# Reading an antibody's interface with a bacterial tRNA-binding protein

The starting design is an antibody Fv whose heavy-chain and light-chain variable domains both rest on a bacterial tRNA-binding protein, possibly a single domain of it. Nothing here was tested in the laboratory: all structures and binding effects are computed.

Starting design: VH: QVQLQQSGAELSKPGASVKMSCKASGYTFDYFWMHWIKQRPGQGLEWIGYIIFENGNTEYNQNFKDKATLTADKSSSTAYMELSSLTSEDSAVYYCARVDDESDYWGQGTTLTVSS VL: DIQLTQSPSSLAVSAGDNVTMSCKSSQSLFDLEVRQSLLAWYQQKPGQSPKLLIYWASERHSGVPDRFTGSGSGTDFTLTISRVQVEDLAIYYCHQGLIYLTFGGGTKLEIK

Target: MAIDFDQFLAVDMRVGRVAAVEEFPQARKPAWKLTIDFGPEIGVKRSSAQITNYGREELEGRLVVAVVNFPPRQIGPSMSEVLCLGASDEEGQIILLEPRSDVPLGARVE

Numbering runs sequentially along each chain, not by an antibody scheme. The heavy-chain loops lie along the target's Pro72–Met79 stretch, while the light-chain CDR-L1 loop reaches target Ser48, Gln50, Arg73 and Leu83. Both chains meet target Arg28. Each mutant is made from, and compared with, the best design so far, called the parent.

## Light-chain Arg35→Gly and Tyr100→Leu

Q: Light-chain Arg35 grazes target Gln50, Ser88, Gly92 and Ile94, and light-chain Tyr100 rests on target Pro71. What do Arg35→Gly and Tyr100→Leu do?

A: They are predicted to be very harmful. No reliable pose emerges, so new contacts are unknown. Glycine may loosen CDR-L1, or leucine may cover the proline less well than a ring.

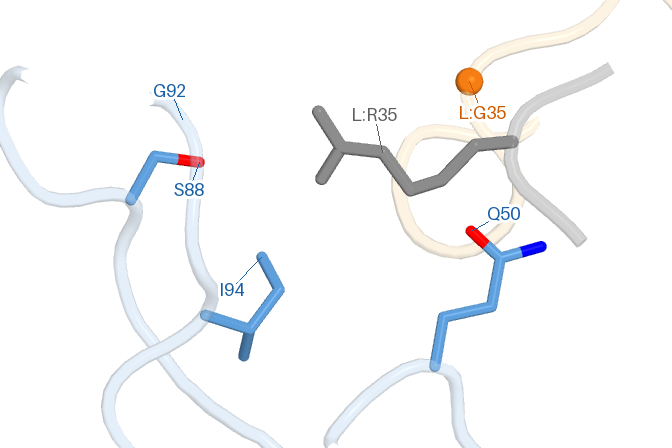
Light-chain Arg35→Gly, laid onto the parent's pose near target Gln50, Ser88, Gly92 and Ile94, with the old side chain gray, the new orange and the target blue. Each close-up shows one of several predicted models, with close polar atoms joined by dashes; the description keeps to bonds found in a majority of the models.

## Heavy-chain Arg98→Lys and light-chain Asp31→Tyr

Q: Heavy-chain Arg98 brushes target Gln74, and light-chain Asp31 forms a salt bridge with target Arg73. How do Arg98→Lys and Asp31→Tyr fare?

A: Predicted affinity is far lower, and the model cannot place the mutant with confidence. Lysine keeps its position positive, whereas tyrosine cannot form the salt bridge, making it the likelier cause.

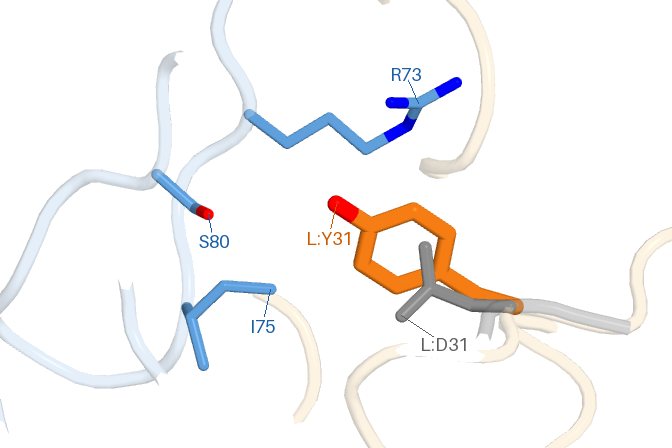
Light-chain Asp31→Tyr with target Arg73, Ile75 and Ser80.

## Heavy-chain Tyr31→Asp and Phe32→Tyr

Q: Heavy-chain Tyr31 hydrogen-bonds to target Arg46 and leans on it and Met79; its neighbour Phe32 has no lasting contact. What follows from Tyr31→Asp and Phe32→Tyr?

A: The mutant is superior by the score and becomes the parent. Asp31 bonds through its backbone to target Gln74 and touches Pro77, while Tyr32 lies against target Gln74, Gly76 and Pro77. Together they seem to seat CDR-H1 better on this stretch.

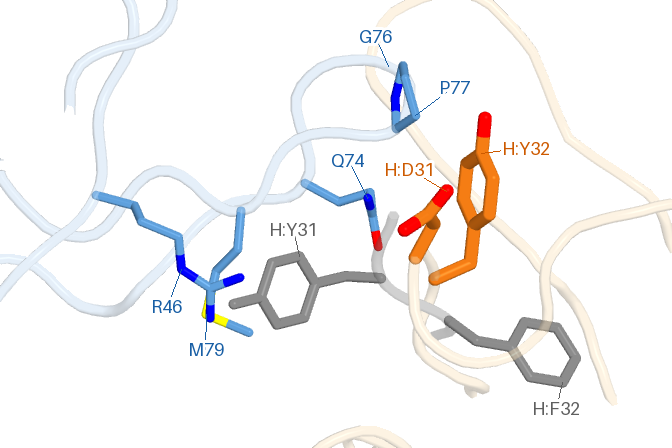
Heavy-chain Tyr31→Asp and Phe32→Tyr with target Arg46, Gln74, Gly76, Pro77 and Met79.

## Heavy-chain Asp101→Tyr and light-chain Gln36→Phe

Q: Heavy-chain Asp101 touches target Ile75 and hydrogen-bonds to the Gly76 backbone; light-chain Gln36 skims target Lys29. What comes of Asp101→Tyr and Gln36→Phe?

A: The pair is predicted to be harmful and is dropped. Tyr101 rests on target Gln74 and Phe36 on Lys29, but the Gly76 bond goes, as does heavy-chain Asp100's contact with Gln74. Ring packing probably fails to repay these losses.

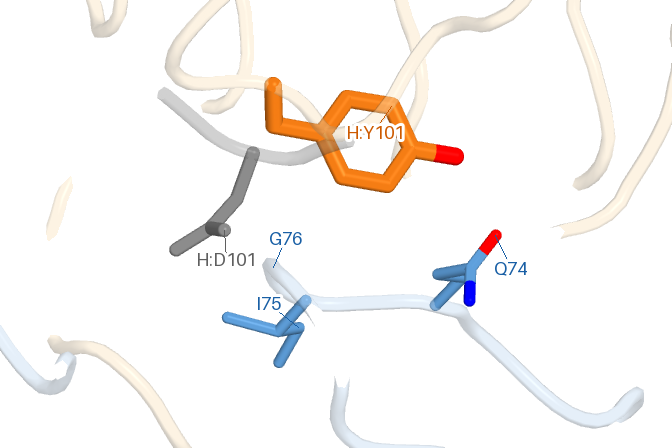
Heavy-chain Asp101→Tyr with target Gln74, Ile75 and Gly76.

## Heavy-chain Glu102→Ser and light-chain Gly97→Leu

Q: Heavy-chain Glu102 only grazes target Gln26 and Arg28, and light-chain Gly97 makes no regular contact. What is the effect of Glu102→Ser and Gly97→Leu?

A: Predicted affinity is about level, so the parent stays. Ser102 packs against and hydrogen-bonds to target Arg28, and Leu97 just reaches Arg73. The new bond may merely offset the lost negative charge.

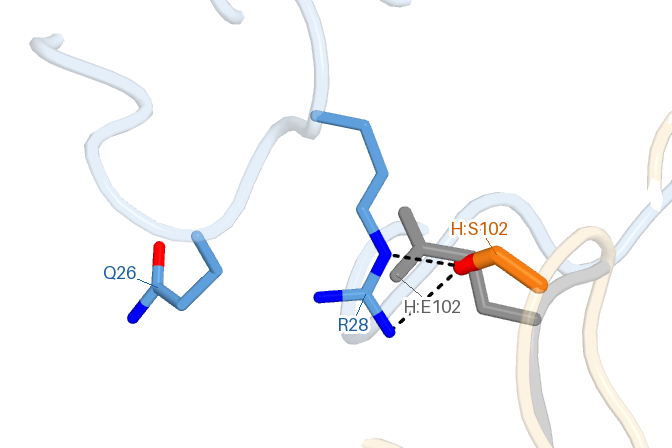
Heavy-chain Glu102→Ser with target Gln26 and Arg28.

## Light-chain Leu32→Ile and Gly97→Asn

Q: Light-chain Leu32 sits against target Leu83, while light-chain Gly97 lacks a partner. How do Leu32→Ile and Gly97→Asn compare?

A: This mutant is inferior by the score and is set aside. Ile32 still meets target Leu83, Asn97 finds no partner, and light-chain Glu33 trades a hydrogen bond to target Ser48 for one to Ser47. Isoleucine's branch near the backbone may nudge the loop.

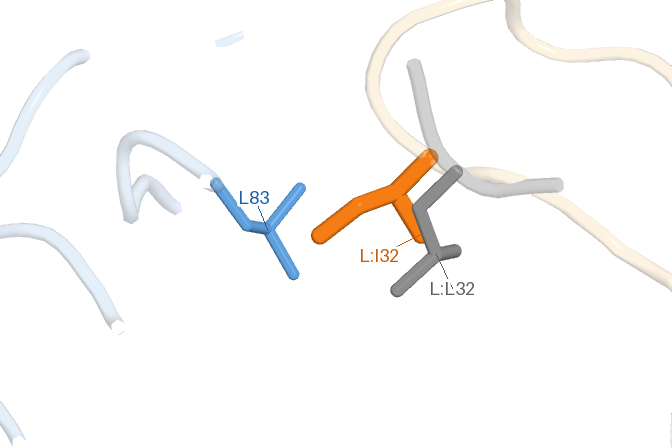
Light-chain Leu32→Ile with target Leu83.

## Heavy-chain Trp33→Ser and Asp100→Ser

Q: Heavy-chain Trp33 covers target Pro72, Arg73 and Gln74, hydrogen-bonding to the last; heavy-chain Asp100 touches target Gln74 and Gly76. What happens with Trp33→Ser and Asp100→Ser?

A: The replacements are predicted to be harmless, though no gain, and are not kept. Ser33 retains the backbone bond to target Gln74, and Ser100 still touches that residue. The large ring appears dispensable.

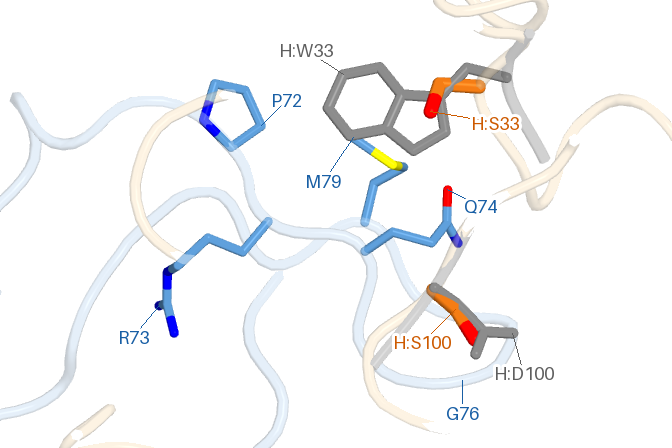
Heavy-chain Trp33→Ser and Asp100→Ser with target Pro72, Arg73, Gln74, Gly76 and Met79.

## Light-chain Gln36→Asp and Gly97→Phe

Q: Light-chain Gln36 lightly touches target Lys29, and light-chain Gly97 holds nothing. What do Gln36→Asp and Gly97→Phe bring?

A: Predicted affinity is higher, and both are carried forward. Asp36 forms a salt bridge with target Lys29, and Phe97 packs against Gln74. Light-chain Arg35 gains a backbone bond to Lys29, while heavy-chain Asp31 leaves target Pro77. The charge pair, the ring's added surface or both could be responsible.

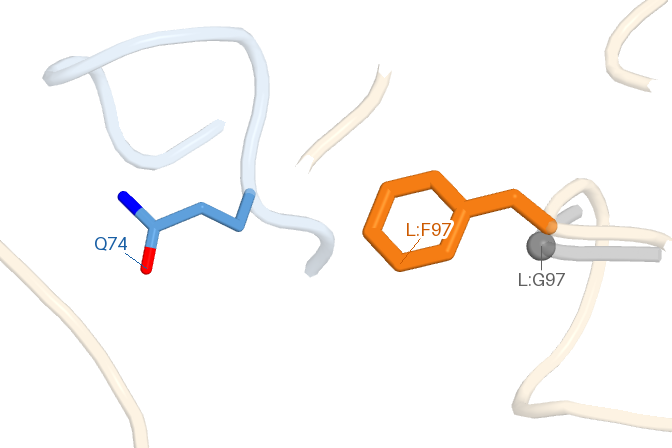
Light-chain Gly97→Phe with target Gln74.

## Light-chain Leu32→Ile and Leu38→Arg

Q: Light-chain Leu32 contacts target Leu83, and light-chain Leu38 brushes target Arg73. Where do Leu32→Ile and Leu38→Arg lead?

A: They are predicted to be harmful, leaving the parent in place. Ile32 keeps its contact, and Arg38 grazes target Arg73, Gln74 and Ile75. Despite gains elsewhere, heavy-chain Tyr32, Asp100 and Asp101 lose contacts with target Gln74 or Gly76. A positive charge near Arg73 may disturb the fit, though isoleucine is also suspect.

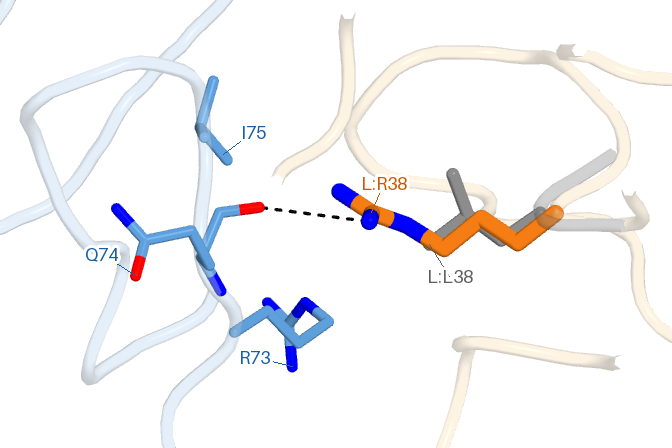
Light-chain Leu38→Arg with target Arg73, Gln74 and Ile75.

## Heavy-chain Trp33→Asp and Asp104→Ser

Q: Heavy-chain Trp33 spans target Pro72–Gln74 and Met79, with a backbone bond to Gln74; heavy-chain Asp104 has no stable contact. How do Trp33→Asp and Asp104→Ser perform?

A: The pair is predicted to be helpful and joins the parent. Asp33 keeps the backbone bond and the Met79 contact, while Ser104 stays unengaged. Heavy-chain Tyr50 and Ile52 now reach target Pro72, and light-chain Leu98 bonds through its backbone to Arg73. Removing the ring may let these neighbours close in, but serine brought no gain earlier, so size alone may not explain it.

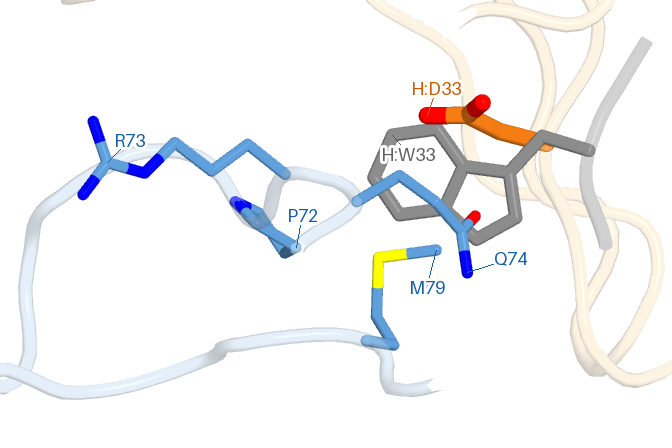
Heavy-chain Trp33→Asp with target Pro72, Arg73, Gln74 and Met79.

## Heavy-chain Asp100→Thr and light-chain Asp31→Ser

Q: Heavy-chain Asp100 lies against target Gln74 and Gly76, and light-chain Asp31 pairs with target Arg73. What results from Asp100→Thr and Asp31→Ser?

A: By the score the mutant is far inferior, and it is discarded. Thr100 keeps the same contacts, but Ser31 hardly reaches target Arg73, and surrounding contacts rearrange. Since serine was tolerated at heavy-chain position 100, the missing salt bridge is the more plausible reason.

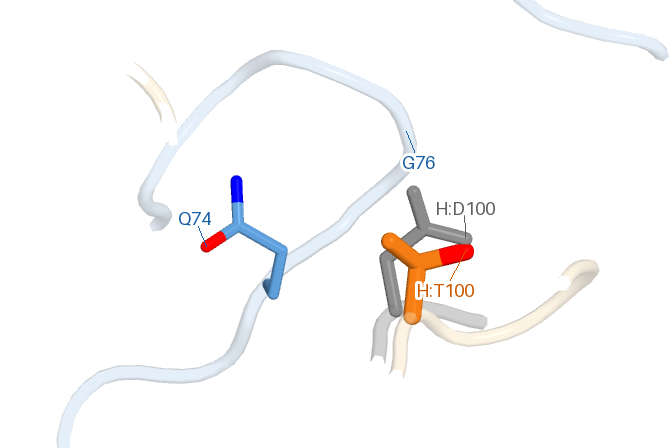
Heavy-chain Asp100→Thr with target Gln74 and Gly76.

## Heavy-chain Asp30→Thr and light-chain Leu101→His

Q: In this parent, neither heavy-chain Asp30 nor light-chain Leu101 steadily touches the target. What do Asp30→Thr and Leu101→His change?

A: Predicted affinity is essentially unchanged, and neither is adopted. Both new residues remain unengaged, which probably explains the result, although light-chain Phe97 slips off target Gln74.

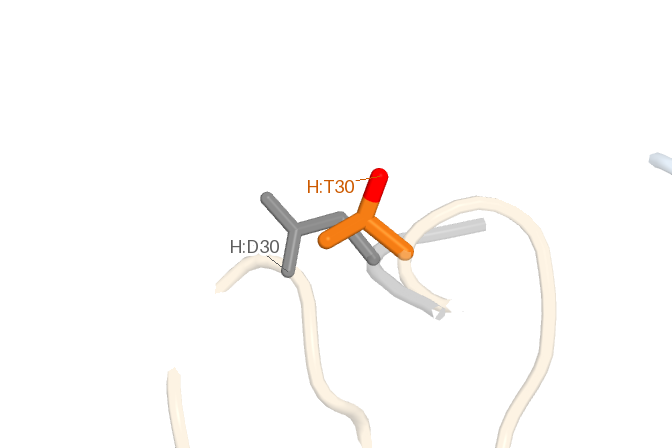
Heavy-chain Asp30→Thr, with no target residue near enough to draw.

## Heavy-chain Tyr50→Phe and Ile52→Phe

Q: Heavy-chain Tyr50 hydrogen-bonds to the target's Pro72 backbone, and heavy-chain Ile52 touches target Pro72 and Met79. How are Tyr50→Phe and Ile52→Phe received?

A: They are predicted to be harmless, and the parent stands. Phe50, lacking the hydroxyl, only skims target Pro72, while Phe52 rests on Met79. The hydrogen bond seems optional, unless the new ring compensates.

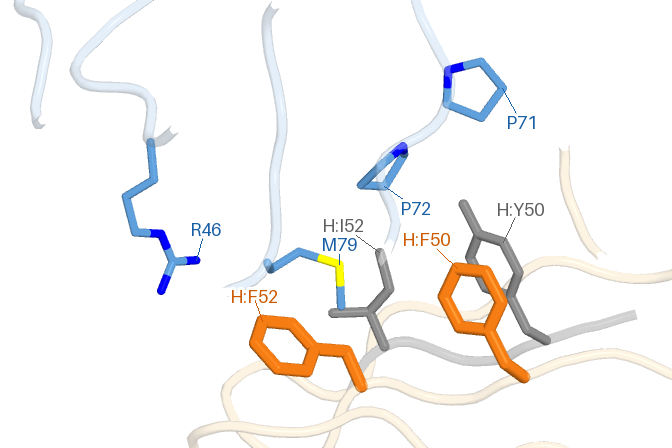
Heavy-chain Tyr50→Phe and Ile52→Phe with target Arg46, Pro71, Pro72 and Met79.

## Light-chain Glu33→Ala and Glu59→Asp

Q: Light-chain Glu33 hydrogen-bonds to target Ser48 and Ser80 and forms a salt bridge with Arg73; light-chain Glu59 packs and pairs with target Arg28. What follows Glu33→Ala and Glu59→Asp?

A: Predicted affinity is much lower, so neither is kept. Asp59 preserves its salt bridge, but Ala33 merely brushes target Gln50 and Leu83, and heavy-chain Tyr50 and Ile52 lose target Pro72. The likely cause is that alanine supplies none of glutamate's polar bonds.

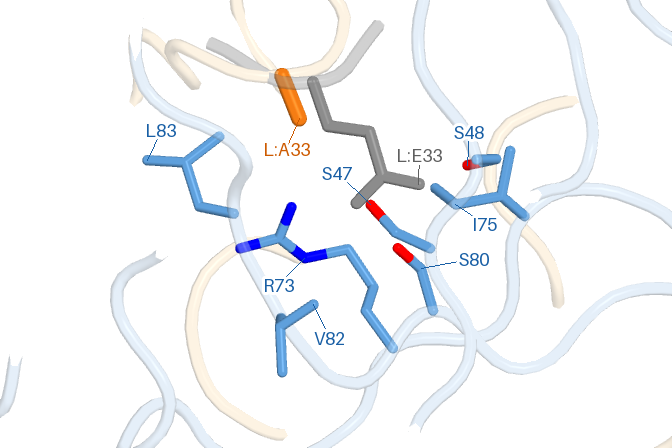
Light-chain Glu33→Ala with target Ser47, Ser48, Arg73, Ile75, Ser80, Val82 and Leu83.

## Light-chain Leu32→Val and Tyr55→Gln

Q: Light-chain Leu32 rests on target Leu83, and light-chain framework residue Tyr55 lies against and hydrogen-bonds to target Arg28. What do Leu32→Val and Tyr55→Gln do?

A: The combination is predicted to be strongly harmful and is rejected. Val32 still touches target Leu83, but Gln55 loses Arg28, even as light-chain Asp36 gains a salt bridge to it. Heavy-chain contacts with target Pro72 and Met79 also go. Arginine may need the aromatic face, and valine branches as isoleucine does, so either could matter.

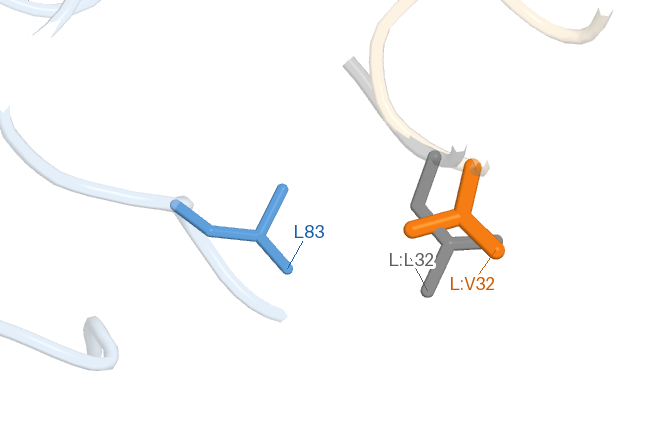
Light-chain Leu32→Val with target Leu83.

## Heavy-chain Asp31→Gln and Asp33→Gln

Q: Heavy-chain Asp31 and Asp33 both bond through their backbones to target Gln74, and Asp33 also touches Met79. How do Asp31→Gln and Asp33→Gln fare?

A: The mutant is neither superior nor inferior by the score, so the aspartates remain. Gln31 only grazes target Gln74 and Met79. Gln33 keeps the old contacts, bonds to the target's Pro72 backbone and touches Arg73. Gains and losses may cancel, and negative charge appears unnecessary here.

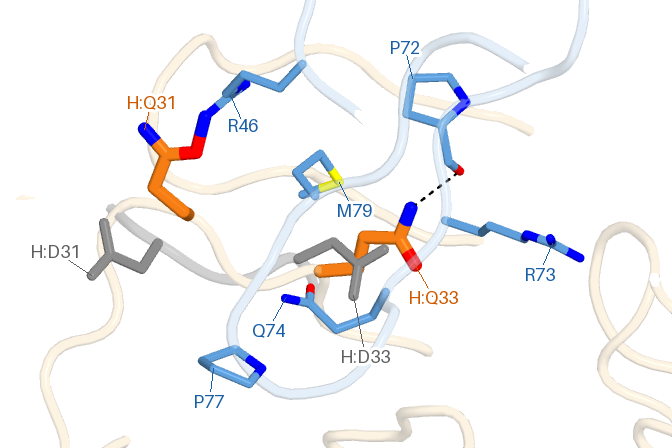
Heavy-chain Asp31→Gln and Asp33→Gln with target Arg46, Pro72, Arg73, Gln74, Pro77 and Met79.

## Light-chain Asp31→Arg and Arg35→Leu

Q: Light-chain Asp31 pairs with target Arg73; light-chain Arg35 touches target Gln50 and Ile94 and bonds through its backbone to Lys29. What comes of Asp31→Arg and Arg35→Leu?

A: Predicted affinity falls far lower, and the parent is retained. Arg31 touches target Leu83 but puts positive charge beside Arg73. Leu35 keeps the packing without the Lys29 bond, and light-chain Glu33 loses its bond to the target's Ser48 backbone. Repulsion in place of a salt bridge probably contributes most.

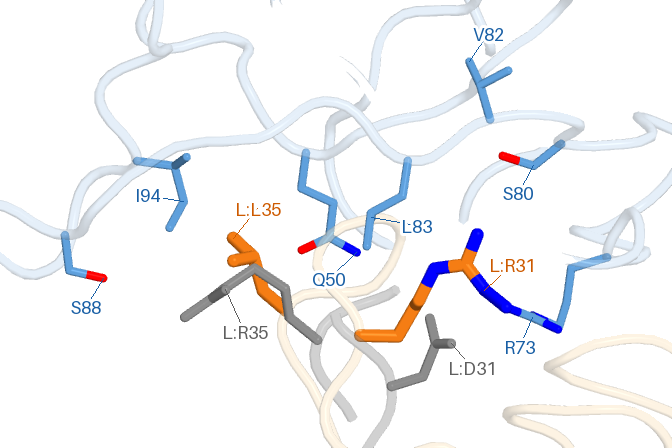
Light-chain Asp31→Arg and Arg35→Leu with target Gln50, Arg73, Ser80, Val82, Leu83, Ser88 and Ile94.

## The best design and what the target wants

The best design carries heavy-chain Tyr31→Asp, Phe32→Tyr, Trp33→Asp and Asp104→Ser, plus light-chain Gln36→Asp and Gly97→Phe. It is far superior to the start by the score, and its interface is predicted with confidence.

Final design: VH: QVQLQQSGAELSKPGASVKMSCKASGYTFDDYDMHWIKQRPGQGLEWIGYIIFENGNTEYNQNFKDKATLTADKSSSTAYMELSSLTSEDSAVYYCARVDDESSYWGQGTTLTVSS VL: DIQLTQSPSSLAVSAGDNVTMSCKSSQSLFDLEVRDSLLAWYQQKPGQSPKLLIYWASERHSGVPDRFTGSGSGTDFTLTISRVQVEDLAIYYCHQFLIYLTFGGGTKLEIK

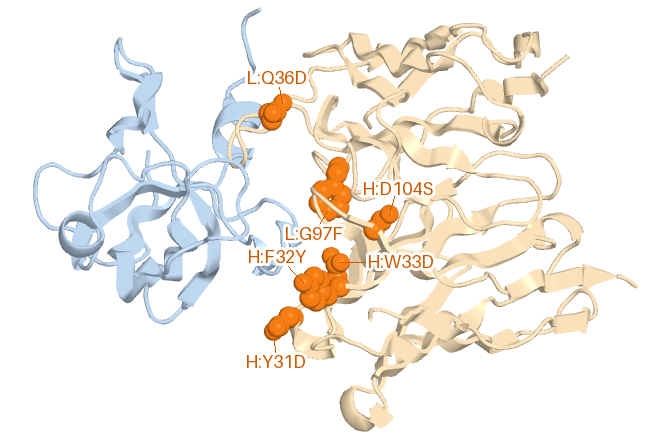
The final complex, with the target pale blue, the binder pale orange and side chains that differ from the start as orange spheres.

Because replacements came in pairs, each position's role is an inference. The predictions most clearly favor acidic light-chain Asp31 and Glu33 facing target Arg73, with the glutamate also bonding to Ser48 and Ser80. They also favor light-chain Asp36 beside target Lys29, aromatic Tyr55 against Arg28, Leu32 on Leu83 and Phe97 on Gln74. Light-chain Arg35 and Tyr100 seem worth keeping.

On the heavy-chain side, they favor backbone hydrogen bonds to target Gln74, supported by Tyr32's packing and Asp101's bond to Gly76. Heavy-chain positions 31 and 33 accept aspartate or glutamine, and positions 30, 50, 52 and 102 look tolerant.

The predictions argue against removing the acids around target Arg73, placing positive charge beside it, using isoleucine or valine at light-chain position 32, and trading polar bonds for bulk alone.